A tryptophan stands on one of the helices of the site considered here, next to a lysine and close to a set of largely hydrophobic strands. The target is TsaB from Bacillales, the dimerization subunit of the tRNA threonylcarbamoyltransferase complex, and the binder is a 69-residue miniprotein.

Target sequence: MKVLAIDTSNYVMGVSLIDEENVIGEIITNLTKNHSVRLMPAVEKLLKECGVKPKELTKIVVAAGPGSYTGVRIGVTAAKTLAWSLQIPIVGVSSLEVVAANGANFNGLICPLFDGRRGQIYTGLYTYEGEQLTSIEEDRIILIVDWLQMLKDKG

Starting binder: MSEEGRAGELGRAFILFFNNSGAFIPTKKDLSSNKLVPEDEDEDEDEDEELTKRLEEMYLAYFERFKNQ

Predicted structure:
């Protein structure tokens, strides 16, 4: 099972290739410009460097937001296009969950957030139970002052 | 399991989501739709559809060149 993962939902453009449960390559760039024109060349380079033909892909996973609106559209459109062309499944994942998952080496609560408008944030609350990421508070948009009060009450 | 400092952290995060419900094989119509696109209350949805169409065309053209490698 070879999976291509795409995340352009925030400042960083990332593509990763996973074989079974092992990451076999990834390209991450911190360039602020031209994600739209850089993404497919990065996918092509990743596949070539890893020796994986496009037709070997079995699934595409894409960060579906929240995040940069234009950035999310870039990644999602590329992912849908690849999945349609290859006739393979696509699955969307919350960008908050992706951020939370990168806390795999931390004990305790994980609170990913992205800026919303007018004092709001996109956020949620997670923890690891072993290697499994578990949602404690569902993803939501909320005023930051209300979120901080809820976290204070929770302890 | 990759050893590494911070290499592979994007990919490892995505492994958790391989079996998420809602996986689907896109139709041609799905390419230009808002499927998987987050809801936004901005009023510029017509411009968003134009952007999506341009991206679709660019990515199909690009991928056609290398998909048979």

Nothing here has been tested at the bench: every structure and every effect on binding is a prediction.

The binder's first helix lies across the target's strands, its middle section passes target Trp84 and Lys80, and its third helix rests against the target's helices. Each step mutates the running best, which is initially the starting design.

Step 1 makes L60Y, F66I and N68G, and predicted affinity is about unchanged. On the third helix, Tyr60 keeps the leucine's contacts with target Thr81 and Trp84 and adds Ser85. The smaller Ile66 touches target Glu44 but leaves Met40 and Pro54, while Gly68 gives up a hydrogen bond to target Lys55. Gains and losses may cancel, and the starting design stays.

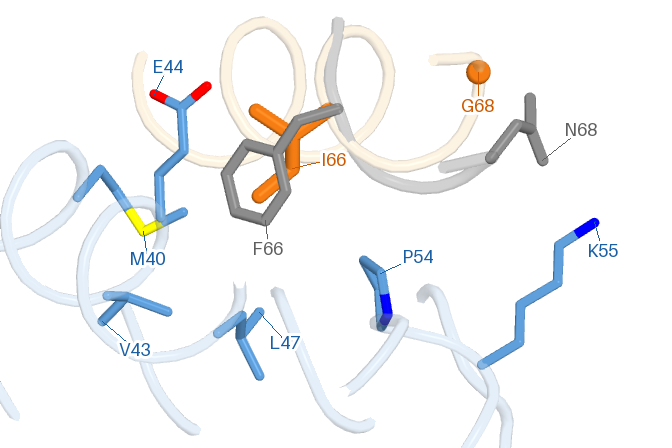
F66I and N68G near target Met40, Glu44, Pro54 and Lys55, with old side chains in gray, new ones in orange and target residues in blue. Each close-up shows one of several predicted models, with close polar atoms joined by dashes; only those that persist from model to model count as bonds in the text.

In step 2, F18K, N20R and F63Y leave the design a stronger binder in the prediction. On the first helix, Lys18 trades the phenylalanine's packing on target Val3, Ile18 and Val61 for a salt bridge to Glu21 and a hydrogen bond to the Glu20 backbone. In the following loop, where asparagine only grazed the target, Arg20 lies on Val91 and Val93 and pairs with Glu97. Tyr63 keeps most of the old ring's contacts. Matching acidic patches with positive charges is a plausible source of the gain, and all three mutations enter the running best.

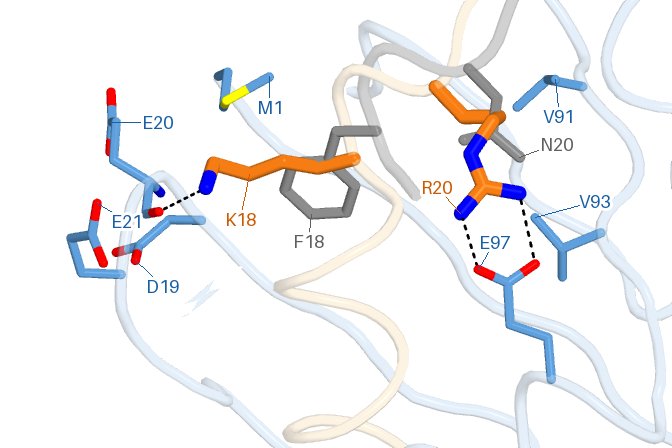
F18K and N20R with target Glu20, Glu21, Val91, Val93 and Glu97.

Once step 3 introduces G11L, L36V and L51N, binding is expected to decrease. Leu11 loses the glycine's backbone hydrogen bond to target Glu26 and settles on Gly14, Val15 and Ser16, apparently displacing the binder's own Leu10. In the central loop, Val36 extends its contacts beyond target Ile90 to Val62, Val76, Val91 and Gly92, while Asn51 holds nothing. Crowding on the first helix may outweigh the loop's new packing, and the variant is dropped.

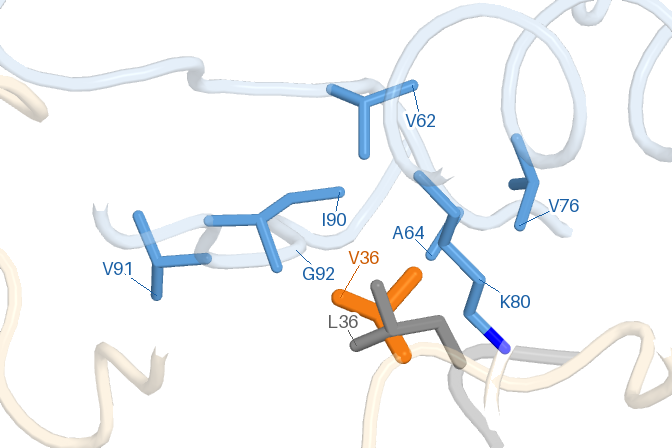
L36V among target Val62, Val76, Ile90, Val91 and Gly92.

Step 4 tries F14L, L31R and E41N, and modelled affinity is reduced. Phe14, on the first helix, spans target Ala5, Val61, Val93 and Val98, but leucine reaches only Ala5 and Val61, suggesting that this hydrophobic patch needs the larger ring. Arg31 keeps target Trp84 but leaves Lys80, whose charge it shares, and Asn41 loses target Tyr69. None is kept.

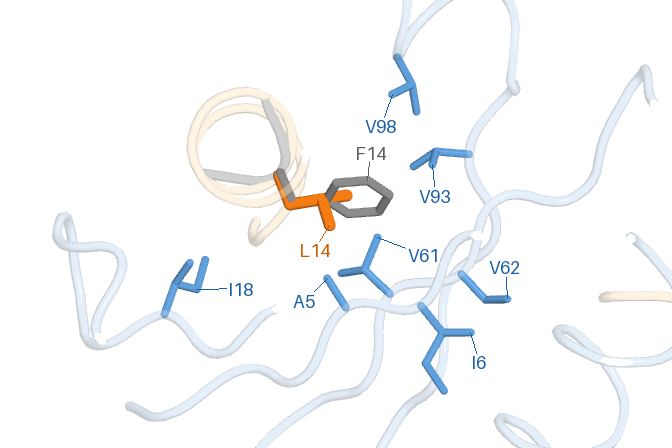
F14L beside target Ala5, Val61, Val93 and Val98.

Step 5 combines L10Y, F17V and F66I, which leave a much weaker predicted binder, with no reliable placement on the target. In the running best, Leu10 fits against target Asp7, Gly14, Val15 and Ser16, and Phe17 covers Val93, Glu97 and Val98. Tyrosine may be too bulky for the former site and valine too short for the latter. F66I also appeared in the neutral step 1, so suspicion falls mainly on the first helix. The variant is discarded.

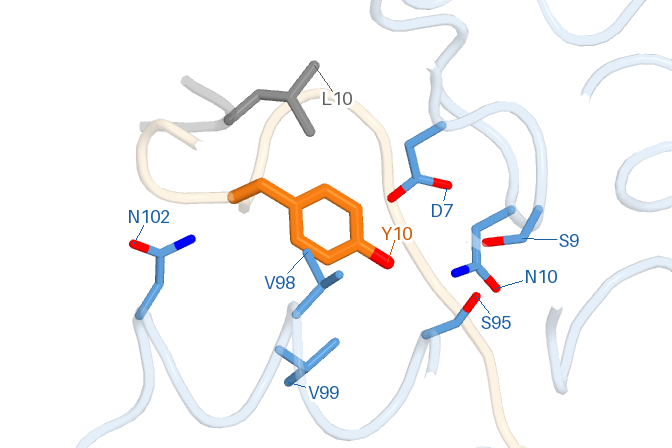
L10Y laid onto the earlier design's pose, near target Asp7, Ser95, Val98 and Asn102.

With L10A, F14L and L36I in step 6, binding is expected to fall below the running best. Ala10 loses the leucine's packing, and Leu14 retains only target Ala5. Ile36 spreads over target Val62, Val76, Lys80, Val91 and Gly92, but this evidently cannot rescue the variant. Shrinking side chains on successive helical turns probably leaves the strands poorly covered, and the running best stands.

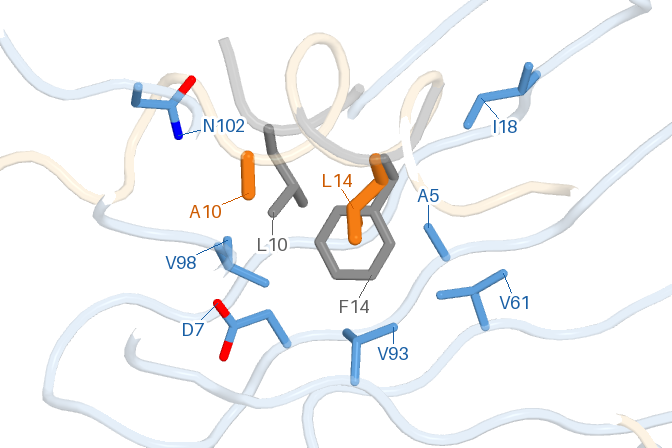
F14L and L10A with target Ala5, Asp7, Val61, Val93 and Val98.

After step 7, comprising I15V, L16I and L55V, computed affinity is reduced. Val15 keeps target Ile18 and exchanges Asn22 for Glu21, Ile16 settles on target Tyr128, and Val55 shifts from target Ile74 toward Ala78. Elsewhere, binder Tyr63 loses target Leu82 and Leu86. The local changes are modest and explain little, although all three positions are helical, and the β-branched residues replacing the two leucines suit helices less well. The mutations are set aside.

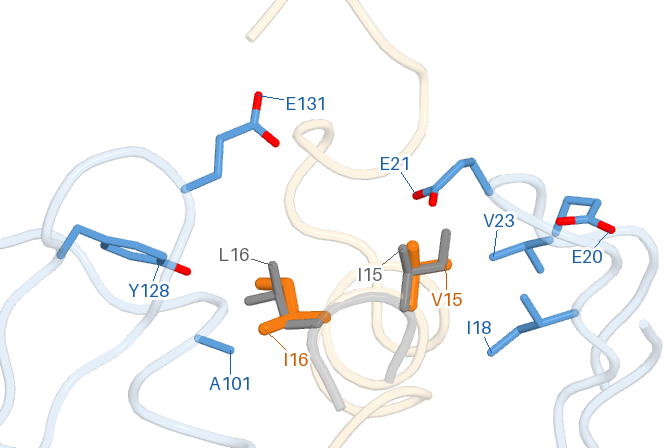
I15V and L16I near target Ile18, Glu21, Ala101 and Tyr128.

In step 8, E4M, P38F and T52Y leave an about equally good binder by prediction. Met4 finds no lasting partner. In the central loop, Phe38 forms a backbone hydrogen bond with target Ala64 and reaches Gly65, Pro66, Tyr122 and Asp139. Tyr52 packs on target Arg73 in place of the threonine's hydrogen bond, and binder Asp48 loses its packing on target Tyr69 and Arg73. The added surface brings no net benefit, so nothing is carried forward.

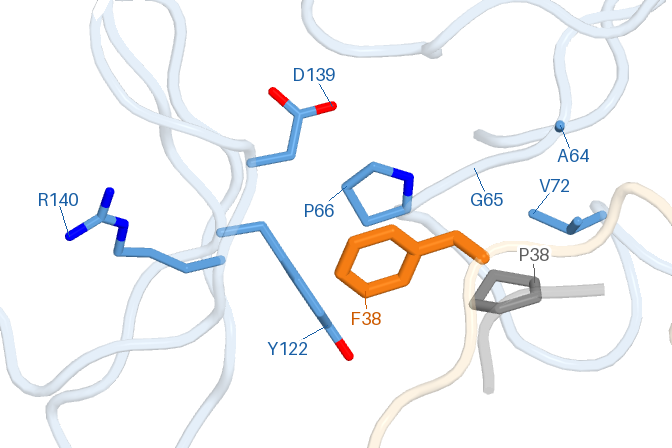
P38F with target Ala64, Gly65, Pro66, Tyr122 and Asp139.

When step 9 brings in K18I, A23D and P26L, binding is expected to decrease sharply, and no dependable complex emerges. Isoleucine cannot make the salt bridge of Lys18 to target Glu21. Asp23 puts a charge near target Pro89, Ile90 and Val91, and Leu26 replaces a rigid proline that nestles against target Ala83, Trp84 and Ile90. Any of these could be responsible, and none is kept.

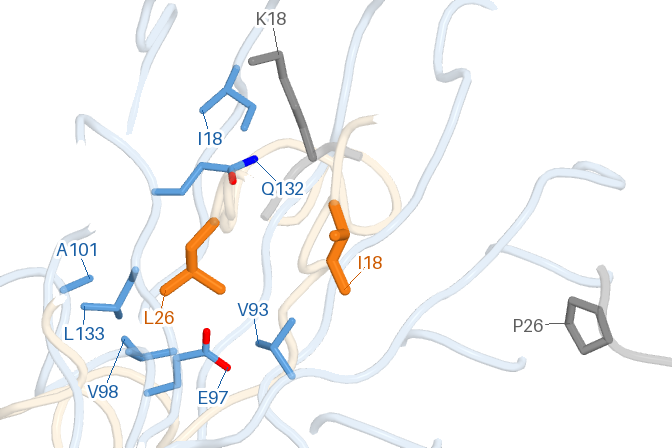
K18I and P26L laid onto the earlier design's pose, with target Ile18, Val93, Glu97 and Val98.

Step 10 makes F24M, Y63F and Q69H, and predicted affinity is reduced. Met24 preserves the loop's backbone hydrogen bond with target Ile90 but loses the ring's packing on it. Phe63, a return to the starting residue, keeps the tyrosine's contacts and adds target Met40, while the terminal His69 makes no stable contact. The lost packing at position 24 is the most visible cost, though the tyrosine hydroxyl could also matter. The running best is retained.

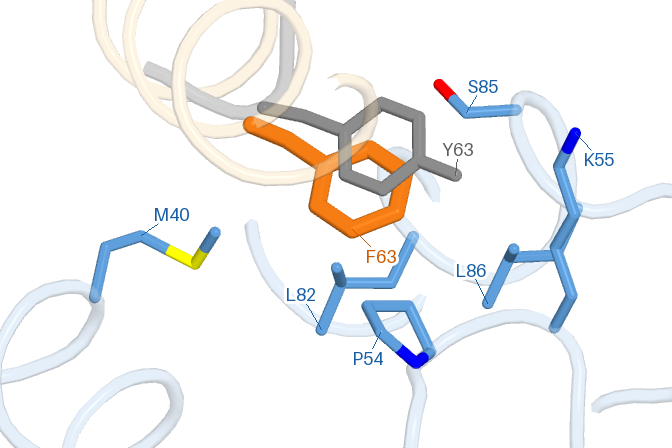
Y63F among target Met40, Pro54, Leu82, Ser85 and Leu86.

In step 11, M1N, K18H and R20I leave a weaker modelled binder. Binder position 1 stays clear of the target either way. His18 keeps only the backbone hydrogen bond to target Lys59, and Ile20 still packs on target Val91 and Val93 but cannot pair with Glu97. Both salt bridges from step 2 disappear, which supports the inference that these charges help. The variant is dropped.

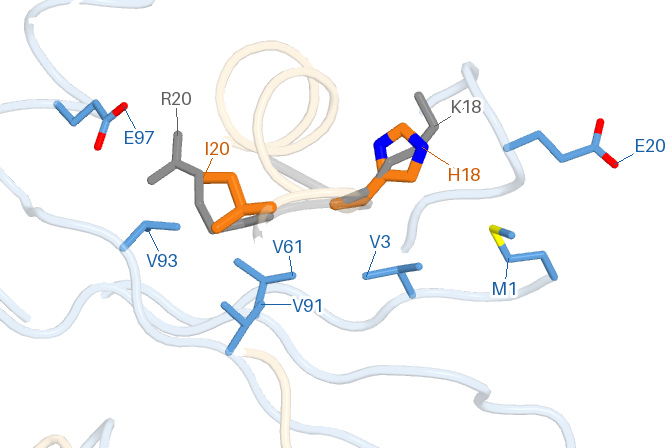
K18H and R20I with target Met1, Glu20, Val91, Val93 and Glu97.

Once A23V, F24I and L36V are considered in step 12, binding is expected to decrease. Val23 takes over both the backbone hydrogen bond and the packing with target Ile90, leaving Ile24 without a partner, as though the loop has slipped by one residue. Val36, well packed in step 3, now holds nothing, so its fit seems to depend on its surroundings. These mutations are not kept.

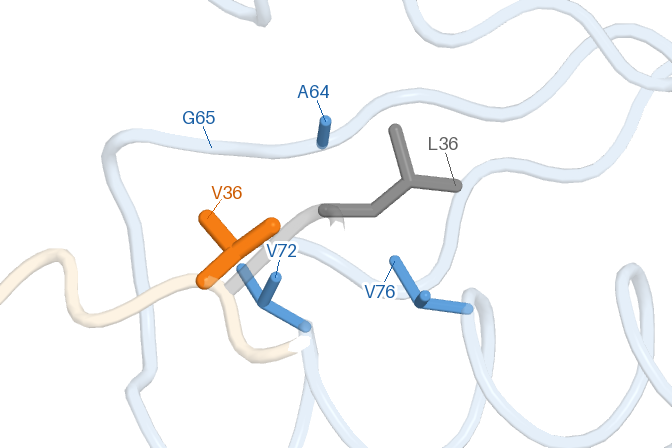
L36V with the old binder laid onto the new pose, near target Ala64, Gly65, Val72 and Val76.

Step 13 changes the third helix with D48S, T52N and Y59H, and computed affinity is improved. Ser48 hydrogen-bonds to target Arg73, giving up the aspartate's hold on Tyr69, and Asn52 moves from the threonine's bond with Arg73 to packing on Thr77. His59 keeps the tyrosine's packing on target Met40, Thr77, Ala78 and Thr81, but exchanges a hydrogen bond to the Ser36 backbone for bonds to Thr77 and the Ile74 backbone. A compact polar ring may suit this threonine-lined surface, although its contribution is not isolated. All three join the running best.

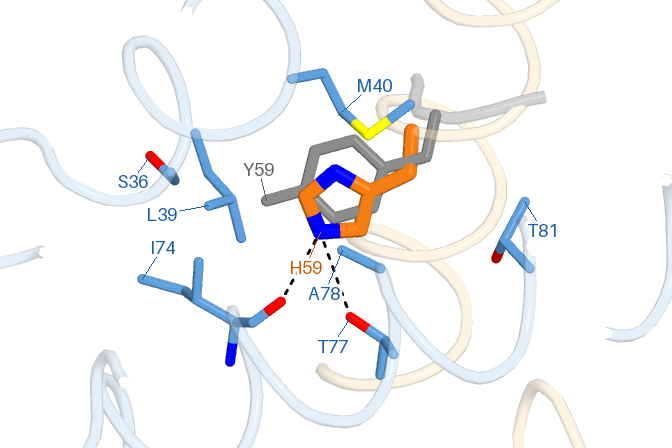
Y59H with target Ser36, Met40, Ile74, Thr77, Ala78 and Thr81.

In step 14, F14I, F24V and P26F leave a far weaker predicted binder that cannot be placed with confidence. The rings that covered the target's strands and Ile90 give way to smaller, branched side chains, while a bulky ring replaces the proline beside target Trp84. Each position has already been changed in a weaker variant, and disturbing them together plausibly removes too much support. The variant is discarded.

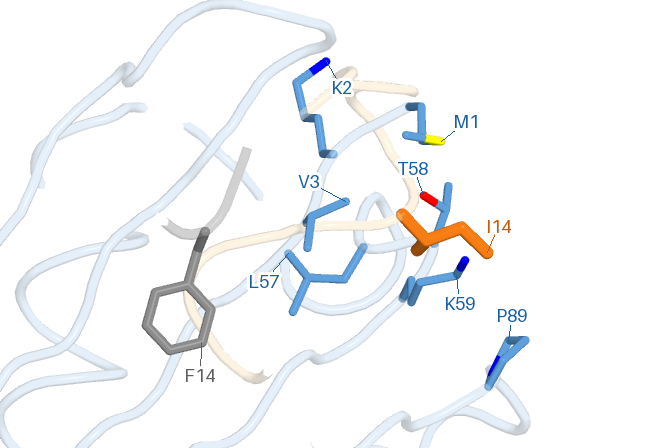
F14I laid onto the earlier design's pose, with target Met1, Val3, Lys59 and Pro89.

With I15R, L36W and L51K in step 15, binding is expected to increase. Arg15 exchanges packing on target Ile18 and Asn22 for a hydrogen bond to the Glu21 backbone. Where leucine touched only target Ile90, Trp36 also covers Val62, Ala64, Val76, Val91 and Gly92. Lys51 packs on target Arg73 despite their like charges. The broad indole may fill this hydrophobic hollow well, but valine and isoleucine reached much of it in weaker variants, so contacts alone cannot assign the credit. All three mutations are carried forward.

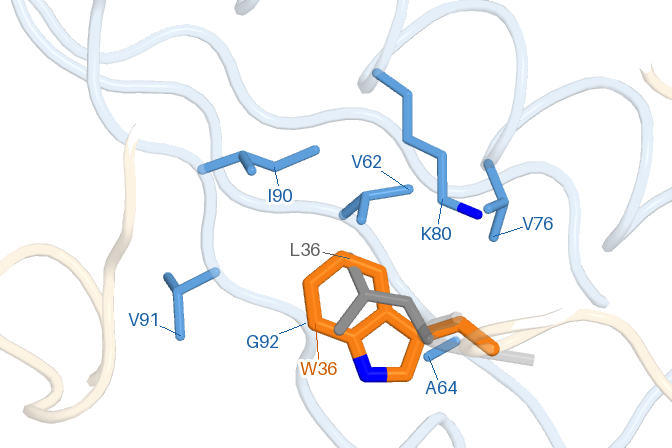
L36W among target Val62, Ala64, Val76, Ile90, Val91 and Gly92.

Step 16 makes L10E, F24M and Y62R, and predicted affinity is greatly reduced, with no trustworthy bound arrangement. Glu10 would bring a negative charge into the leucine's site beside target Asp7, and Met24 again removes the ring from target Ile90. Arg62 might pair with target Glu44, but it replaces a tyrosine that both hydrogen-bonds there and packs on Met40 and Pro41. None is kept.

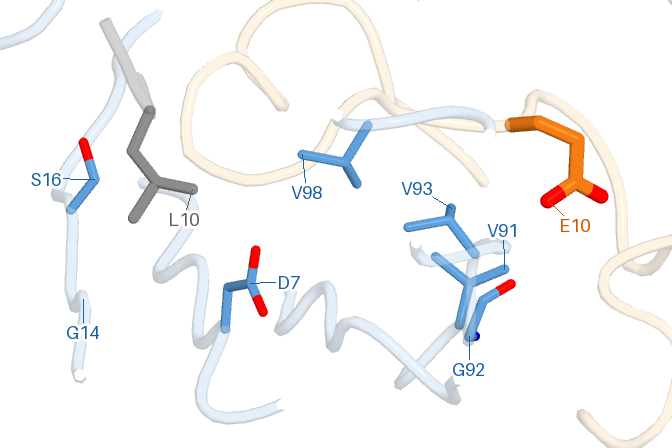
L10E laid onto the earlier design's pose, near target Asp7, Gly14, Ser16 and Val93.

The best design overall is the product of step 15, carrying I15R, F18K, N20R, L36W, D48S, L51K, T52N, Y59H and F63Y. It is predicted to bind far better than the starting design, with a confidently modelled interface.

Final binder: MSEEGRAGELGRAFRLFKNRSGAFIPTKKDLSSNKWVPEDEDEDEDESEEKNKRLEEMHLAYYERFKNQ

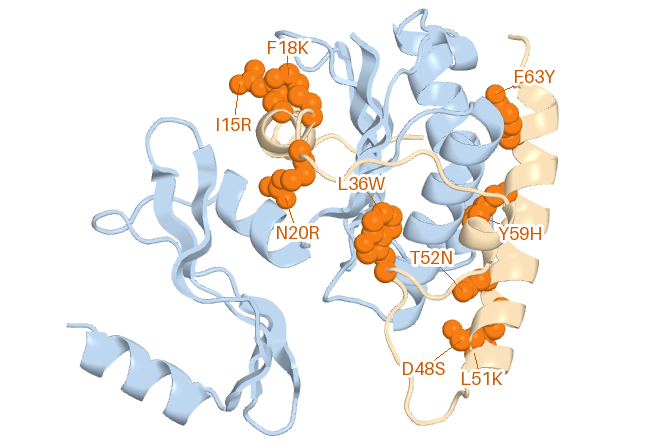
The whole final complex, with the target in pale blue, the binder in pale orange and side chains that differ from the start as orange spheres.

Because the mutations came in groups, the preferences of this target are inferences. On the binder's first helix, the predictions favor leucine at 10, glycine at 11 and phenylalanines at 14 and 17 against the target's strands. At the edge of that patch, they favor long basic residues at 15, 18 and 20, near target Glu20, Glu21 and Glu97. In the middle section, they favor Phe24 on target Ile90, Pro26 against target Trp84 and tryptophan at 36 in the hollow by target Val62 and Val76. On the third helix, they favor small polar residues at 48 and 52 near target Arg73, histidine at 59 by target Thr77, and tyrosines at 62 and 63 around target Met40.

The predictions argue against shrinking the binder's phenylalanines at 14, 17 and 24, replacing its Pro26, removing the charges at 18 and 20, or making position 10 smaller, bulkier or acidic. Extra contacts in one place do not reliably pay for disturbing these positions.